# Mutations in a minibinder against a bacterial Ig-like domain

The starting design was a 70-residue minibinder that laid its fifth strand alongside a strand of its target, a bacterial Ig-like domain-containing protein from *Microlunatus endophyticus*. All structures and binding effects described here came from computational prediction, not from experiments.

Target sequence: MSARLVLDRHTARPGDEVAHMIINDADRPLEFGLGYGLEQHTADGWVEIPVLDVFAAVGLGVDPGMTSRAMTMTVPGDLEPGRYRISKQIWVDQADDRPFRDREECICAEFTVEA

Starting design: SPWARIVVEIPESLLGPDSELSVYVQPDPERNRAKVPPEIRSEDGIVRMEADVPAEDLPNAIIQVLIRDR

Backbone hydrogen bonds joined binder Val65 to target Gly59, and binder Ile67 to target Gly59 and Gly61. Binder Leu66 rested against target Glu31, Gly59 and Leu60, while Ile67 covered target Val58 and Leu60. Salt bridges ran from binder Arg33 to target Glu31, from binder Arg68 and Arg70 to target Asp63, and from binder Asp69 to target Arg69.

Binder Leu14 touched target Val58 and hydrogen-bonded through its backbone to target Arg69. Binder Tyr24 and Asn32 met the target loop spanning Asp96 to Pro99.

## Ile10Phe

The binder with Ile10Phe was predicted to roughly match the starting design. Isoleucine, on the binder's first strand, had only grazed target Val58. The larger phenylalanine packed against it, but binder Leu14 lost its own contact there, so one hydrophobic contact may simply have replaced another. The starting sequence remained the working design.

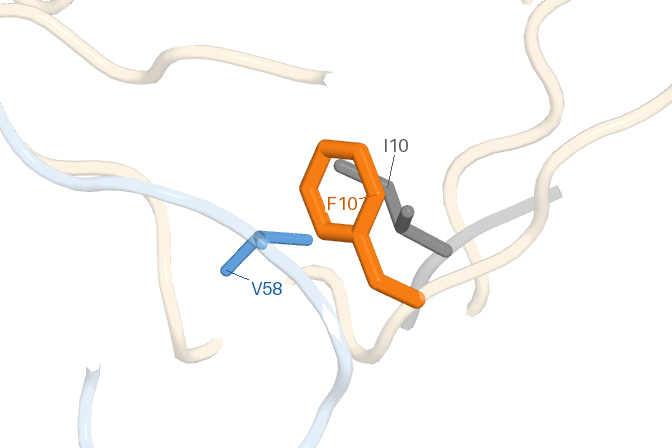
Ile10Phe beside target Val58, with the old side chain in gray, the new one in orange and the target in blue. In every panel, a dashed line is a polar contact in that particular model; the text follows the consensus of the predictions, so the two can differ.

## Ile67Trp

For Ile67Trp, the prediction was greatly reduced binding. Isoleucine had sat in the paired strand against target Val58 and Leu60, whereas the tryptophan variant could not be placed reliably. A bulky indole may not fit where the backbones must approach closely. The mutation was dropped.

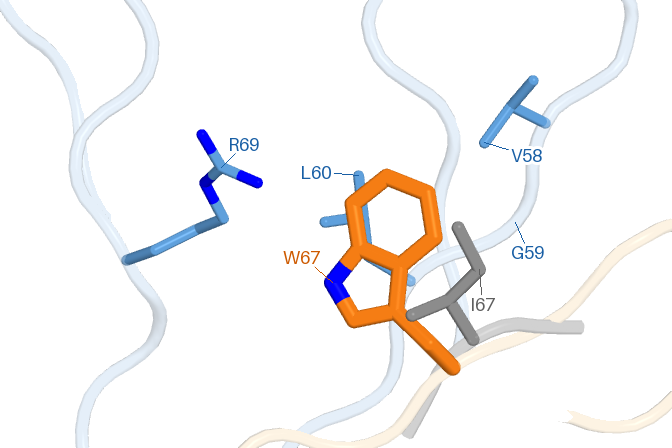
Ile67Trp with target Val58, Gly59, Leu60 and Arg69.

## Leu66Val

Making Leu66Val would probably improve binding, according to the prediction. Leucine had touched target Glu31, Gly59 and Leu60, while valine kept only Glu31, so added contact did not explain the gain. Valine branches at its beta carbon and favors extended backbones, which may have suited the strand pairing. Leu66Val entered the working design.

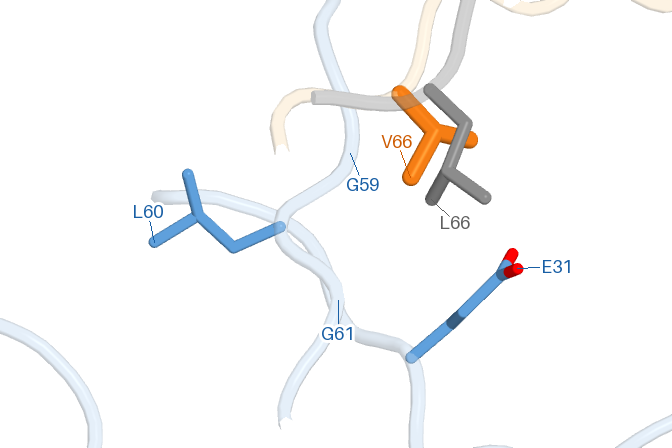
Leu66Val with target Glu31, Gly59, Leu60 and Gly61.

## Ile67Gln

The Ile67Gln mutation severely compromised predicted affinity. In the working design, Ile67 leaned on target Val58 while its backbone bonded to the target strand. With glutamine, no dependable arrangement emerged. A flexible, polar side chain was probably a poor substitute beside that nonpolar surface, and isoleucine stayed.

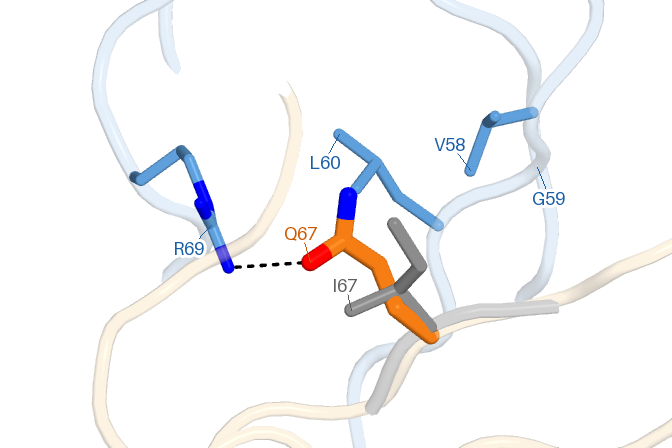
Ile67Gln near target Val58, Gly59, Leu60 and Arg69.

## Val66Ala

When Val66Ala was introduced, the computed verdict was a large impairment. Valine had rested on target Glu31, and the alanine variant had no trustworthy placement. Shrinking this residue evidently helped only up to a point, perhaps because alanine offers little packing surface and a weaker preference for strands. Valine was retained.

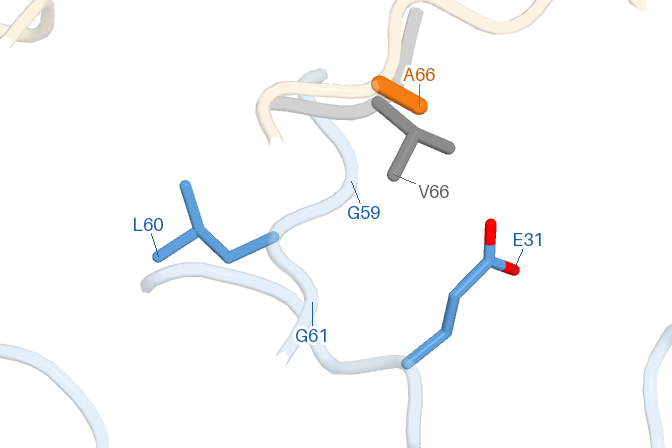
Val66Ala near target Glu31, Gly59, Leu60 and Gly61.

## Ile10Phe and Lys35Glu

The binder with Ile10Phe and Lys35Glu was expected to bind about as well as the working design. Phe10 again settled on target Val58, which binder Leu14 and Ile67 both left. Leu14 gained target Leu34, and binder Val66 gained target Leu60. Binder loop position 35 made no lasting contact with either charge. The packing seemed mostly redistributed, and neither mutation was kept.

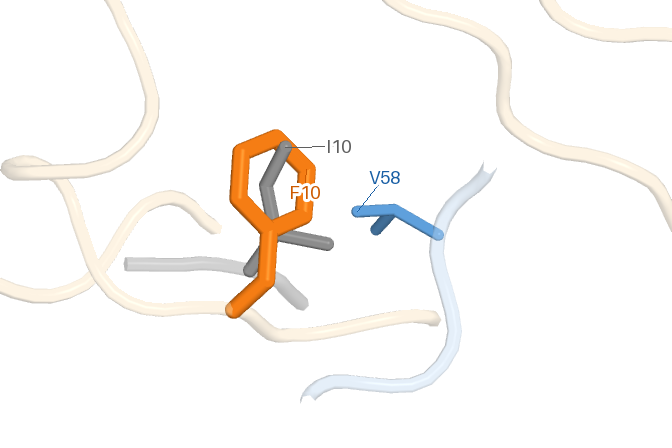
Ile10Phe next to target Val58.

## Tyr24Ile and Arg70Phe

For Tyr24Ile with Arg70Phe, the predicted call was much weaker binding. Tyr24, on the binder's second strand, had no stable target contact at this stage, but the terminal Arg70 formed a salt bridge with target Asp63. Phenylalanine cannot supply that charge. Still, the variant's position on the target was uncertain, and neither mutation could be blamed alone. Both were discarded.

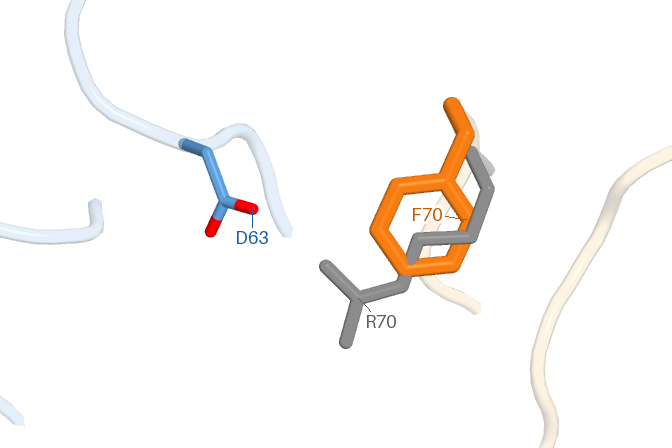
Arg70Phe beside target Asp63.

## Ile67Thr

Binding would probably be compromised by Ile67Thr, the prediction indicated. Threonine preserved the backbone hydrogen bonds to target Gly59 and Gly61 but touched target Leu60 in place of Val58, and binder Val66 picked up target Gly59. Threonine shares isoleucine's beta branching, so its smaller size and polar hydroxyl were likelier causes. The working design stood.

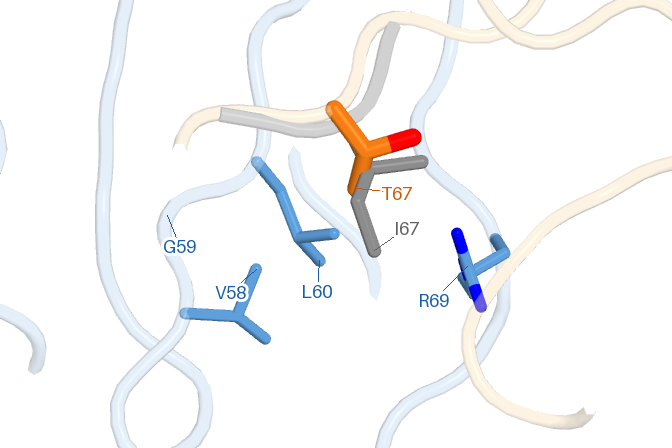
Ile67Thr with target Val58, Gly59, Leu60 and Arg69.

## Asn32Lys and Ile67Glu

Together, Asn32Lys and Ile67Glu lowered predicted affinity. Binder Asn32 had hydrogen-bonded to the backbone of target Asp97, a residue that lysine only brushed. Glu67 kept the strand pairing, touched target Val58 and Leu60, and formed a salt bridge with target Arg69. However, binder Asp69 lost its bridge to that arginine, and binder Leu14 left target Val58. The new bridge thus looked like an exchange. The mutations' effects could not be separated, and neither was kept.

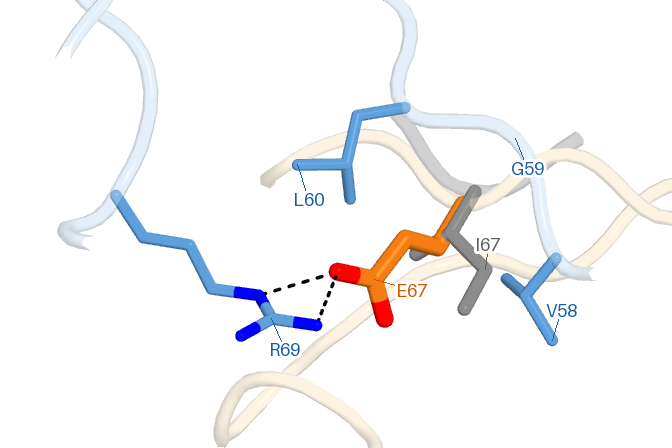
Ile67Glu among target Val58, Gly59, Leu60 and Arg69.

## Ile67Val

With Ile67Val introduced, the modelled result was impaired binding. The backbone bonds to target Gly59 and Gly61 survived, but the packing against target Val58 disappeared. Valine is also nonpolar and beta-branched, only a carbon shorter, which suggested that isoleucine's extra reach mattered here. Isoleucine stayed.

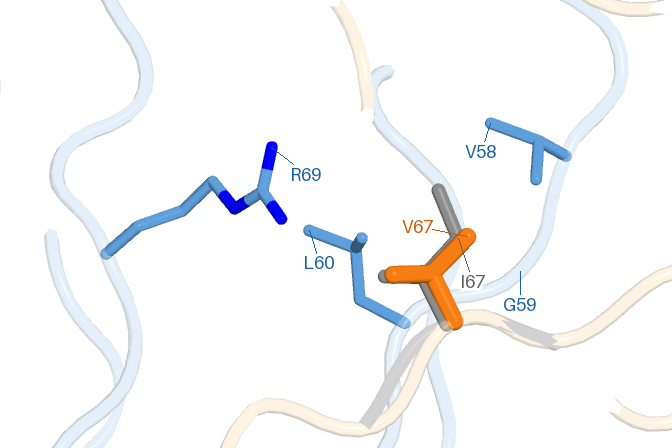
Ile67Val alongside target Val58, Gly59, Leu60 and Arg69.

## Gly16Ala and Val66Phe

The binder with Gly16Ala and Val66Phe was predicted to fall far short of the working design. Gly16, in a binder loop, had skimmed target Arg69, and Val66 had rested on target Glu31. The variant gave no reliable complex to inspect. Either a stiffer loop or a crowded strand could have been responsible, and both mutations were set aside.

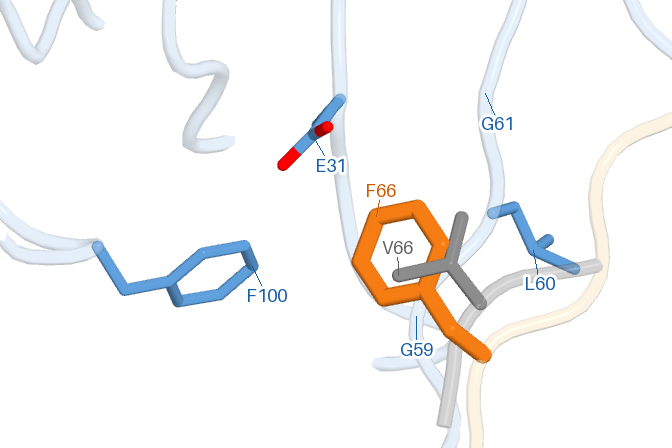
Val66Phe with target Glu31, Gly59, Leu60, Gly61 and Phe100.

## Ile62Glu

For Ile62Glu, the prediction was enhanced binding. This position lay earlier in the binder's fifth strand, and neither isoleucine nor glutamate touched the target consistently. The swap replaced a hydrophobic side chain with a charged one, but the contacts did not explain the gain. Ile62Glu joined Leu66Val in the working design.

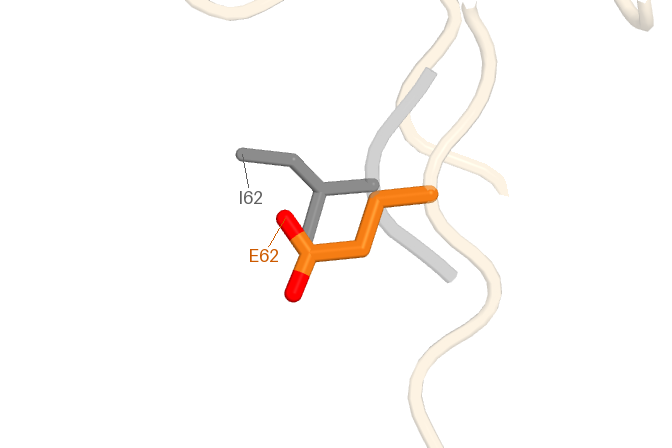
Ile62Glu, with no target residue near enough to draw.

## Asn32Met

Making Asn32Met would probably leave binding about the same, by the prediction. Methionine gave up the hydrogen bond to the backbone of target Asp97 but still lay against target Asp97, Arg98 and Pro99. That bond may have contributed little, or methionine's packing may have offset its loss. Asparagine was retained.

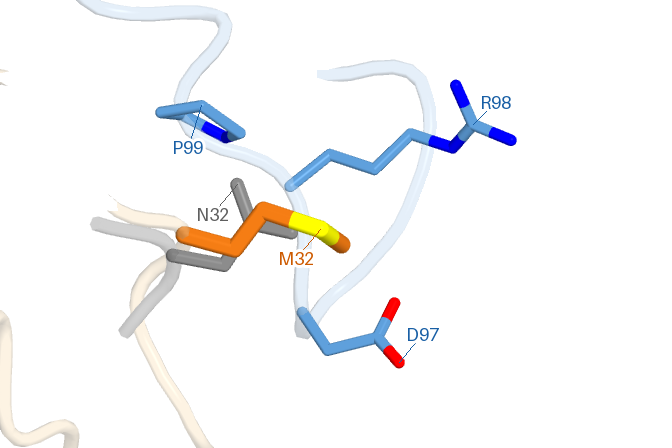
Asn32Met beside target Asp97, Arg98 and Pro99.

## Val66Phe

The Val66Phe mutation, this time alone, sharply reduced predicted affinity. Phenylalanine reached target Gly59 and Leu60 as well as valine's partner Glu31, while binder Arg68 lost contact with target Gly61. Leucine had touched the same residues and also trailed valine, suggesting that bulk here disturbed the fit between the strands. Valine stayed.

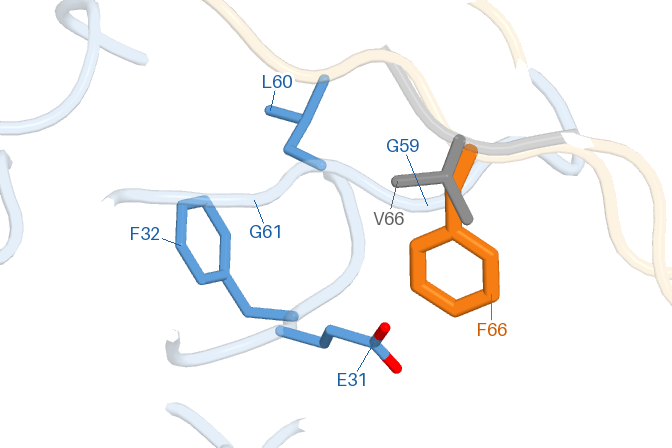
Val66Phe with target Glu31, Phe32, Gly59, Leu60 and Gly61.

## Ile10Phe and Gly16Leu

When Ile10Phe and Gly16Leu were introduced, the computed verdict was improvement. Glancing contacts became real packing, with Phe10 on target Val58 and Leu16 on target Arg69, whose side chain has a nonpolar stretch that can suit leucine. Binder Leu14 moved from target Val58 to Leu34, and binder Ile67 also left Val58.

Ile10Phe had changed little in earlier backgrounds, but Gly16Leu was never tried alone, so the gain could have required both. Both entered the working design.

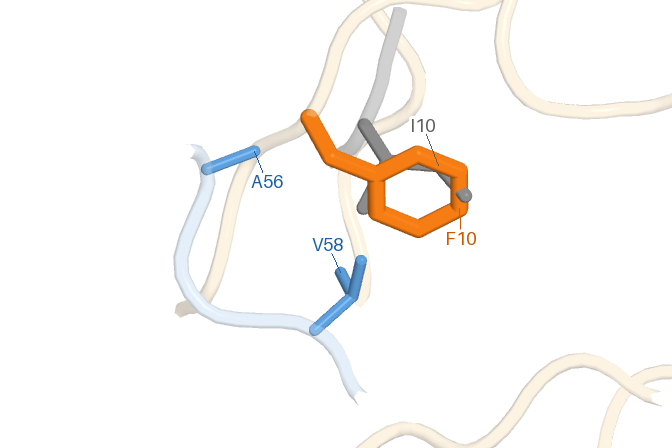
Ile10Phe with target Ala56 and Val58.

## Val65Gln

The binder with Val65Gln was predicted to underperform the working design by a wide margin. Val65 had packed against target Val58 and bonded to the backbone of target Gly59, and with glutamine no convincing bound arrangement appeared. As at position 67, the strand seemed to prefer a nonpolar, beta-branched residue. The mutation was dropped.

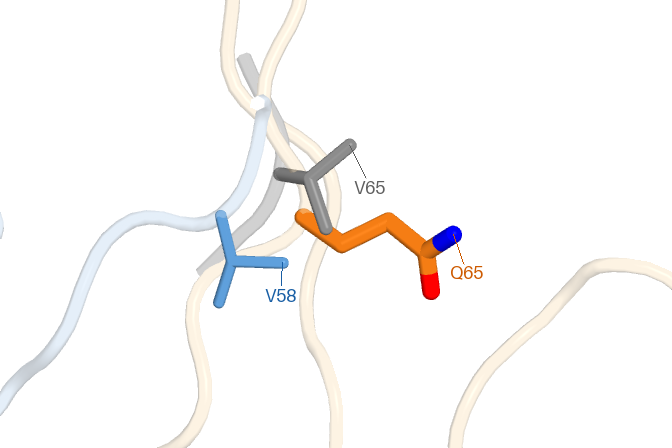
Val65Gln beside target Val58.

## Ser1Gly

For Ser1Gly, the predicted call was stronger binding. Neither residue at the binder's amino terminus made a persistent target contact. Elsewhere, binder Asn32 lost its hydrogen bond and packing with target Asp97, so the contacts offered no reason for the gain. Ser1Gly was carried forward.

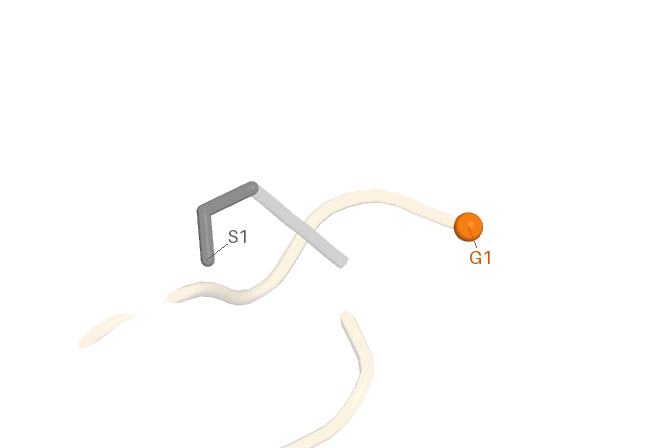
Ser1Gly, with the old binder overlaid on the new pose and no target residue close enough to show.

## Lys35Arg

Binding would probably suffer with Lys35Arg, according to the prediction. By this stage, binder Lys35 formed a salt bridge with target Asp96. Arginine kept the positive charge but held no regular contact, although binder Asn32 gained packing against target Arg98. The broader guanidinium group may have fitted this loop's geometry less well. Lysine stayed.

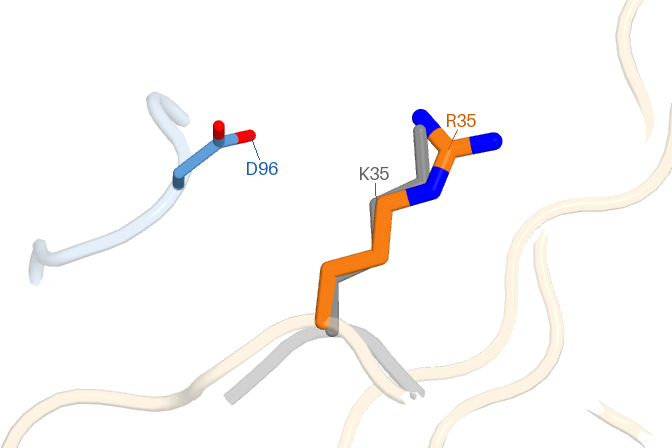
Lys35Arg near target Asp96.

## The final design

The best design carried Ser1Gly, Ile10Phe, Gly16Leu, Ile62Glu and Leu66Val. It was predicted to bind far better than the start, and its interface was modelled with confidence.

Final design: GPWARIVVEFPESLLLPDSELSVYVQPDPERNRAKVPPEIRSEDGIVRMEADVPAEDLPNAEIQVVIRDR

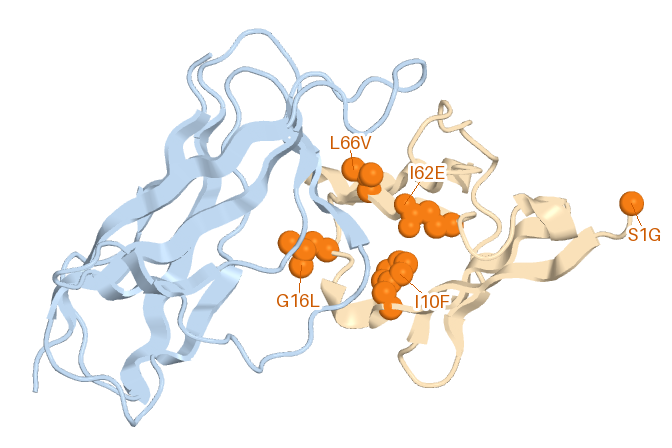
The whole final complex, with the target pale blue, the binder pale orange and the side chains that differ from the start as orange spheres.

## What this target wants from a binder

The predictions favored a binder strand paired with target Gly59 and Gly61, carrying nonpolar, beta-branched side chains of the right size: Val65, Val66 and Ile67. Glutamine at 65, alanine or larger residues at 66, and shorter, polar or bulky replacements at 67 were the changes to avoid.

Around that strand, they favored binder Phe10 and Leu16 together, against target Val58 and Arg69, with binder Leu14 on target Leu34. The best design also matched charges, placing binder Arg33 and Arg68 at target Glu31, Arg68 and Arg70 at target Asp63, and binder Asp69 at target Arg69, though none of those binder residues was mutated alone. At target Asp96, binder Tyr24 supplied a hydrogen bond, and lysine was preferred over arginine at binder position 35.

Binder position 32 tolerated methionine, while Gly1 and Glu62 were favored for reasons the contacts did not reveal. Above all, the predictions favored preserving the fit of the paired strand, where touching more of the target did not by itself make a better design.